Student: How does a binder grip a surface where greasy side chains lie among charges and exposed backbone groups? That is the problem at this site on Antigen B from Listeria.

The target sequence: MKSLSFMRVLEAVRTMLQEKGGLDISIVMRDQVEMPTTMIEMIDQEEEESQTAWKEKYRFAIHHYTNETDLAGVEKIDTLIQTGFTLPEGYKLIAVRHYGKQNLVKENTLIHAKTSFEVSICRELKVKI

The starting binder: HLTPDELVEEADARFLRRLARRVAEARANRRRNGLSDQEILKIEDRAVERYVERIDEIGEIEDPEEREEEIQELDRELDREIFEAFS

Tutor: It has to cover the greasy parts while offering partners to the polar ones. Here, binder helix 1 runs past the target's S5, M7 and M42, and helix 2 faces its R8, R14 and the loop around I27. Every structure and binding outcome we discuss comes from computation rather than experiment.

Student: Before I order D to I at position 12 with V to I at position 23, do they hurt binding?

Tutor: Yes, predicted binding suffers badly. Binder D12 hydrogen-bonds to the target's S5 and F6 backbone and rests against M7, while binder V23 touches target V28 and R30. The variant has no reliable docked position. Isoleucine cannot make those hydrogen bonds, a plausible cause, but this round cannot separate the mutations. We keep the start.

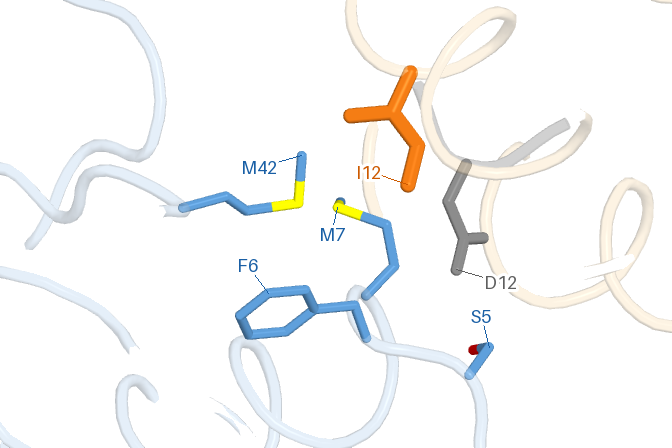
D to I at position 12 near target S5, F6, M7 and M42, with the old side chain gray, the new one orange and target residues blue. Each close-up shows one of several predicted models, with close polar atoms joined by dashes; the text follows the consensus of the predictions, so the two can differ.

Student: Tighter or looser binding after E to F at position 44?

Tutor: Much looser, by prediction. Binder E44, on helix 2, lies along target S26, I27 and V28, hydrogen-bonding to S26 and the I27 backbone. With phenylalanine, no dependable complex emerges. The loop looks greasy, but I infer that it needs a polar partner that a bulky ring cannot replace.

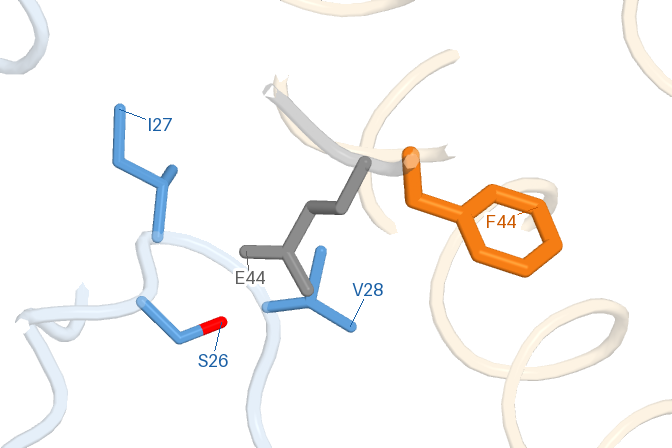
E to F at position 44, with target S26, I27 and V28.

Student: Would D to Q at position 45 with E to V at position 60 hurt the binder's grip?

Tutor: No, they are predicted to improve it. On helix 2, Q45 still leans on target R14 but gives up the salt bridge D45 made. Binder E60 only grazed target M1 and K2, and V60 makes no lasting contact. Binder L16 also loses touch with target I27. These contacts don't explain the gain, and neither mutation can take sole credit. This becomes the parent sequence.

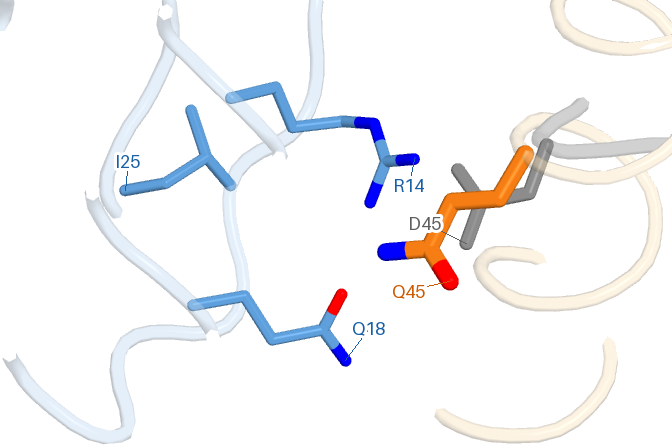
D to Q at position 45, with target R14, Q18 and I25.

Student: Does Q to R at position 38 enhance binding?

Tutor: No, predicted binding is essentially unaltered. Binder Q38 hydrogen-bonds to target D24, and arginine turns that into a salt bridge. Charges pay a price for leaving water, which may cancel the added attraction. We keep Q38.

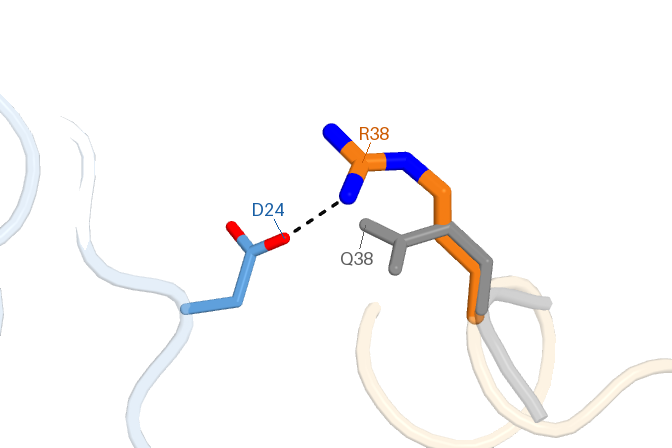
Q to R at position 38, with target D24.

Student: Before A to W at position 13 goes on the order sheet, does it hurt binding?

Tutor: No, it is predicted to help. Binder A13, on helix 1, has no steady partner, whereas tryptophan reaches the target strand at M42 and I43. Covering that nonpolar surface probably supplies the gain. Elsewhere, binder E9 is no longer close to the like-charged target E56, and binder R30 loses a salt bridge to target E34. W13 joins Q45 and V60 in the parent sequence.

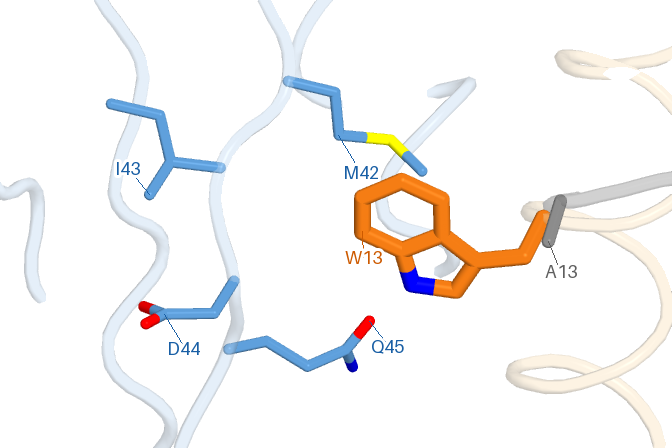
A to W at position 13, with target M42, I43, D44 and Q45.

Student: Tighter or looser after V back to E at position 60?

Tutor: Neither, really, in the prediction. Binder V60 has no regular contact, and glutamate merely brushes target R123. That hints that position 45 mattered more in the earlier pair, although W13 is now present too. V60 stays.

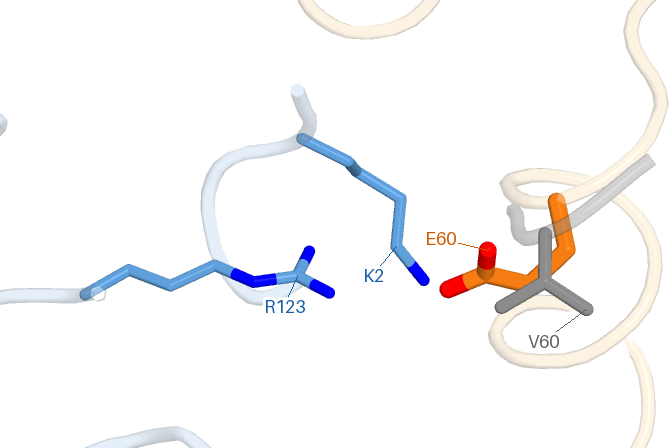
V to E at position 60, with target K2 and R123.

Student: Would Q to E at position 45 weaken the grip?

Tutor: No, it is expected to hold steady. In the current parent sequence, binder Q45 rests on target R14 and hydrogen-bonds to the target's I25 backbone. Glutamate trades that bond for a salt bridge with R14 and sits near the negative target D24. These effects may balance, so shedding negative charge seems an unlikely reason for the earlier gain. We keep Q45.

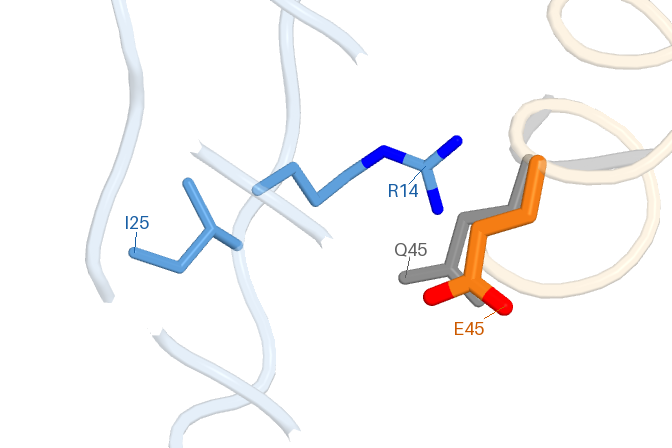
Q to E at position 45, with target R14 and I25.

Student: Does G to A at position 59 with V to E at position 60 enhance binding?

Tutor: No, computed binding stays about level. Binder G59 hardly reaches target M1, and alanine settles against it, while position 60 has no steady partner either way. Binder L16 gains target M7, and binder V52 loses target E11. A small contact with a probably mobile chain end may be worth little. Neither mutation is kept.

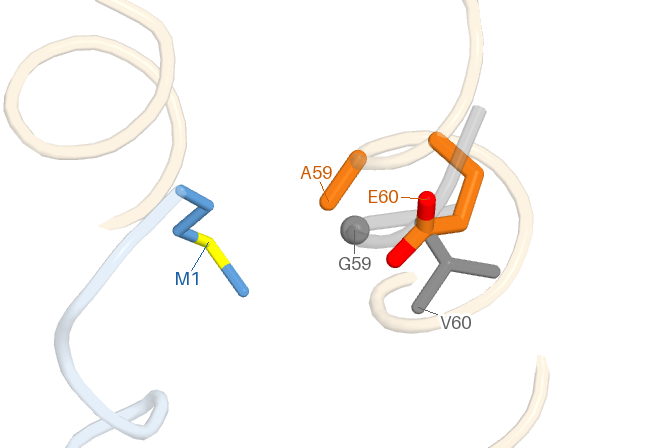
G to A at position 59 and V to E at position 60, with target M1.

Student: Before I order E to R at position 9 with G to S at position 59, do they hurt binding?

Tutor: No, the pair is predicted to be neutral. On helix 1, R9 keeps the contact E9 had with target Q45 and adds salt bridges to target E47 and E56. Serine, like glycine, only skims target M1, and binder R30 regains its bridge to target E34. Water may compete well for these charges. The parent sequence stands.

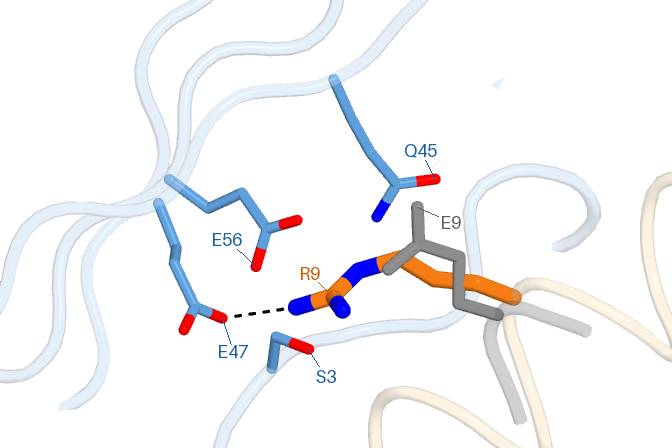
E to R at position 9, with target S3, Q45, E47 and E56.

Student: Tighter or looser after D to N at position 5?

Tutor: Neither, according to the model. Binder D5, early in helix 1, touches target K2 and hydrogen-bonds to S3 and the backbone of both. Asparagine lies against S3 and bonds to it and target E47. One polar arrangement apparently substitutes for another, so D5 stays.

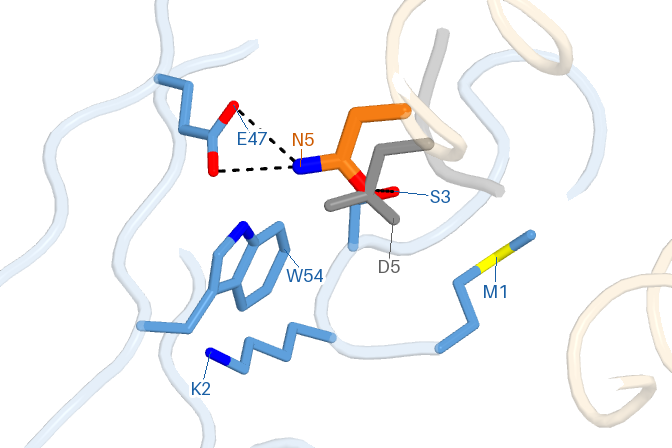
D to N at position 5, with target M1, K2, S3, E47 and W54.

Student: Would E to L at position 49 hurt the grip?

Tutor: No, predicted binding holds. Binder E49, on helix 2, forms a salt bridge with target R14 but sits near the like-charged target E11. Leucine removes both interactions and nestles against E11, plausibly an even exchange. We keep E49.

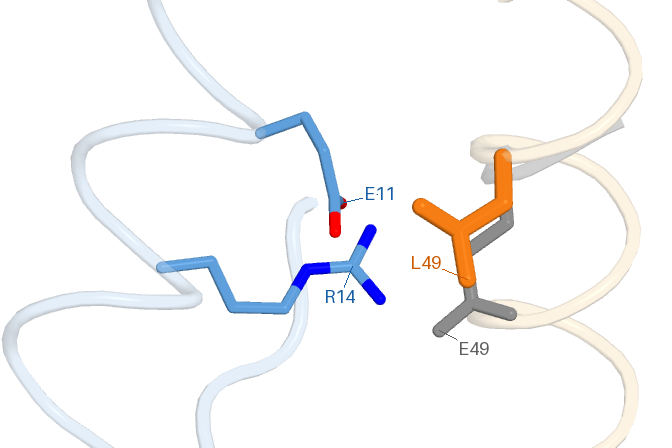
E to L at position 49, with target E11 and R14.

Student: Does G to R at position 59 enhance binding?

Tutor: No, the prediction hardly moves. Where binder G59 grazed target M1, arginine reaches target L4 and hydrogen-bonds to target Y91 and the S3 backbone. Meanwhile, binder D5 loses a hydrogen bond to S3. That loss, or the cost of immobilizing a long side chain, could offset the additions. G59 stays.

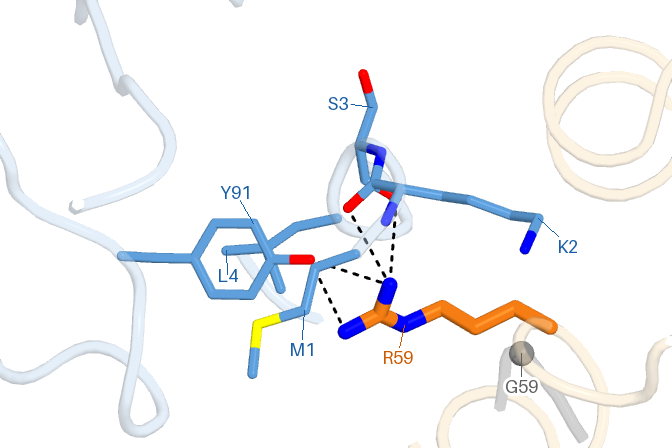
G to R at position 59, with target M1, K2, S3, L4 and Y91.

Student: Before R to S at position 27 goes on the order sheet, does it hurt binding?

Tutor: No, it is modelled as essentially neutral. Binder R27, on helix 1, hydrogen-bonds to the target's Q32 backbone and lies against target R30, another positive charge. Serine keeps none of this, and binder E44 loses contact with target V28. Relief from repulsion may compensate. R27 stays.

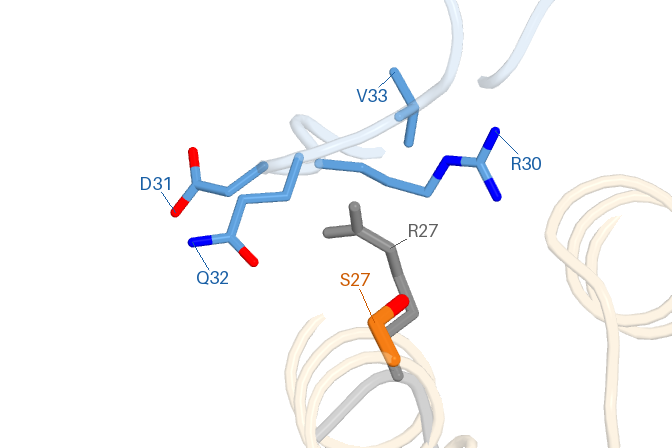
R to S at position 27, with target R30, D31, Q32 and V33.

Student: Tighter or looser after D to N at position 56?

Tutor: Neither, as predicted. Binder D56, on helix 2, forms a salt bridge with target R8, which asparagine scarcely touches. Binder V52 also slips off target E11. The bridge seems dispensable, but the mutation gains nothing, so D56 stays.

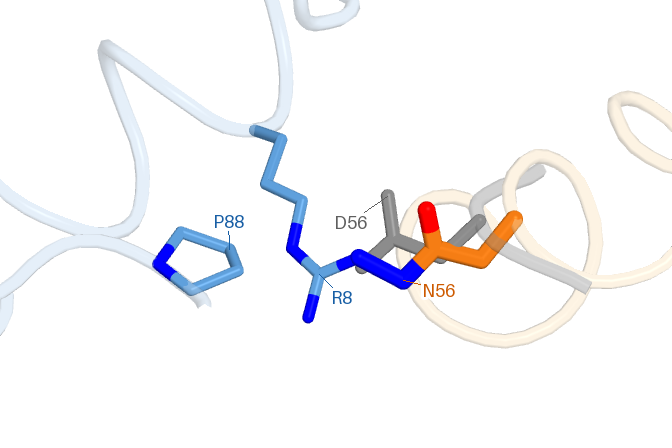
D to N at position 56, with target R8 and P88.

Student: Would V to I at position 8 weaken the grip?

Tutor: No, it should hold steady in the model. Binder V8, on helix 1, touches target M1 and S5, while isoleucine retains only S5. The extra carbon finds no new partner, and M1 again appears to matter little. We keep V8.

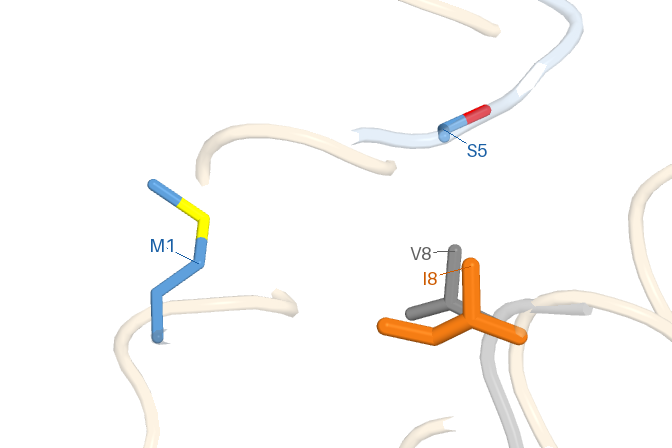
V to I at position 8, with target M1 and S5.

Student: Does Q to R at position 45 with E to W at position 53 enhance binding?

Tutor: No, predicted binding is about the same. Binder R45 still lies against target R14 despite their like charges, and hydrogen-bonds to target Q18 instead of the I25 backbone. Binder W53, like E53, only brushes target R8, and binder E49 loses its bridge to R14. Glutamine, glutamate and arginine are all longer than aspartate, so reach may matter more than charge at position 45, though this pair cannot prove it. Neither mutation is kept.

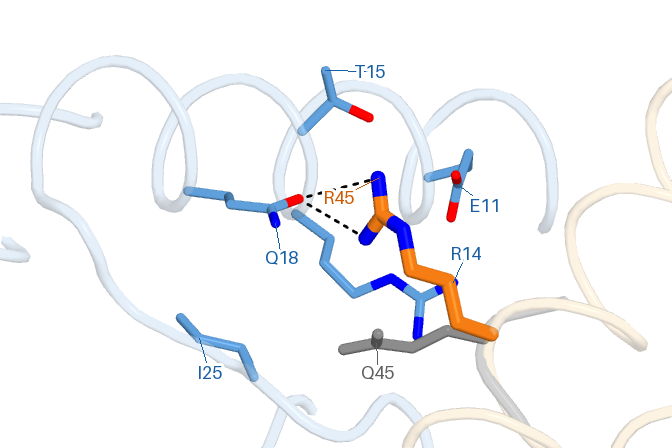
Q to R at position 45, with target E11, R14, T15, Q18 and I25.

Student: Before I order W to I at position 13 with E to Y at position 44, do they hurt binding?

Tutor: Yes, predicted binding suffers severely. The parent sequence has W13 on target M42 and I43, and E44 bonded to target S26 and the I27 backbone. The variant finds no trustworthy placement. Since phenylalanine alone at 44 did similar damage, I suspect the tyrosine, but losing tryptophan could contribute. Both are dropped.

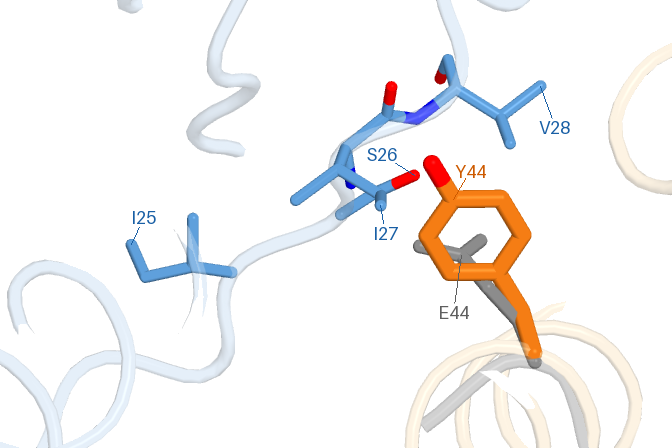
E to Y at position 44, with the variant laid onto the earlier design's pose beside target I25, S26, I27 and V28.

Student: Tighter or looser after V to F at position 48?

Tutor: Far looser, by prediction. Binder V48, on helix 2, fits against target M7, E11 and I27. Phenylalanine keeps these and adds target L10. Binder L16, R30 and E44 also gain contacts, but binder D5 loses a hydrogen bond to target S3, and binder V8 leaves target M1 and S5. The ring may wedge the binder out of position, though these contacts alone don't account for so large a drop. V48 stays.

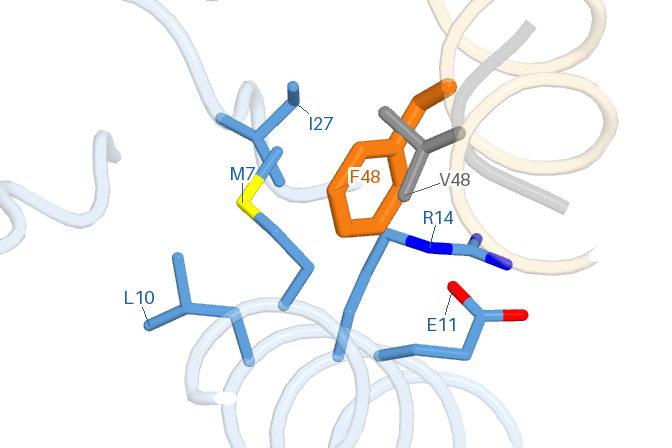
V to F at position 48, with target M7, L10, E11, R14 and I27.

Student: Which design comes out best overall?

Tutor: The parent sequence carrying A to W at position 13, D to Q at position 45 and E to V at position 60. It is predicted to bind better than the start, with a confidently modelled interface.

Its sequence: HLTPDELVEEADWRFLRRLARRVAEARANRRRNGLSDQEILKIEQRAVERYVERIDEIGVIEDPEEREEEIQELDRELDREIFEAFS

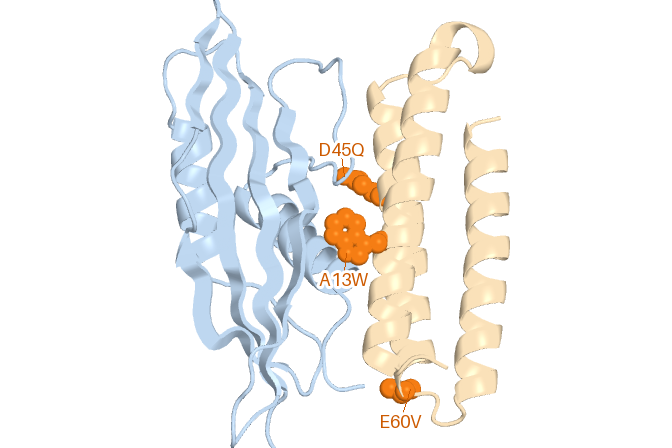
The whole final complex, with the target pale blue, the binder pale orange and side chains that differ from the start as orange spheres.

Student: So what does this target want from a binder?

Tutor: The predictions favor a fitted nonpolar core held by polar anchors. They favor a large aromatic at binder position 13 over target M42 and I43, and compact valine at 48 against target M7 and I27. Binder F15, L16, L19, Y51 and V52 complete that core, though no mutation tests them. They favor glutamate at binder position 44 for the target's S26 and I27 backbone and, less certainly, aspartate at 12 for target S5 and F6. Binder position 45 seems to suit a longer polar side chain beside target R14.

Avoid aromatic rings at binder positions 44 and 48, and be wary of making 12 nonpolar. Binder positions 5, 8, 9, 27, 38, 49, 53, 56, 59 and 60 tolerate the mutations tried, but extra salt bridges there bring no predicted gain.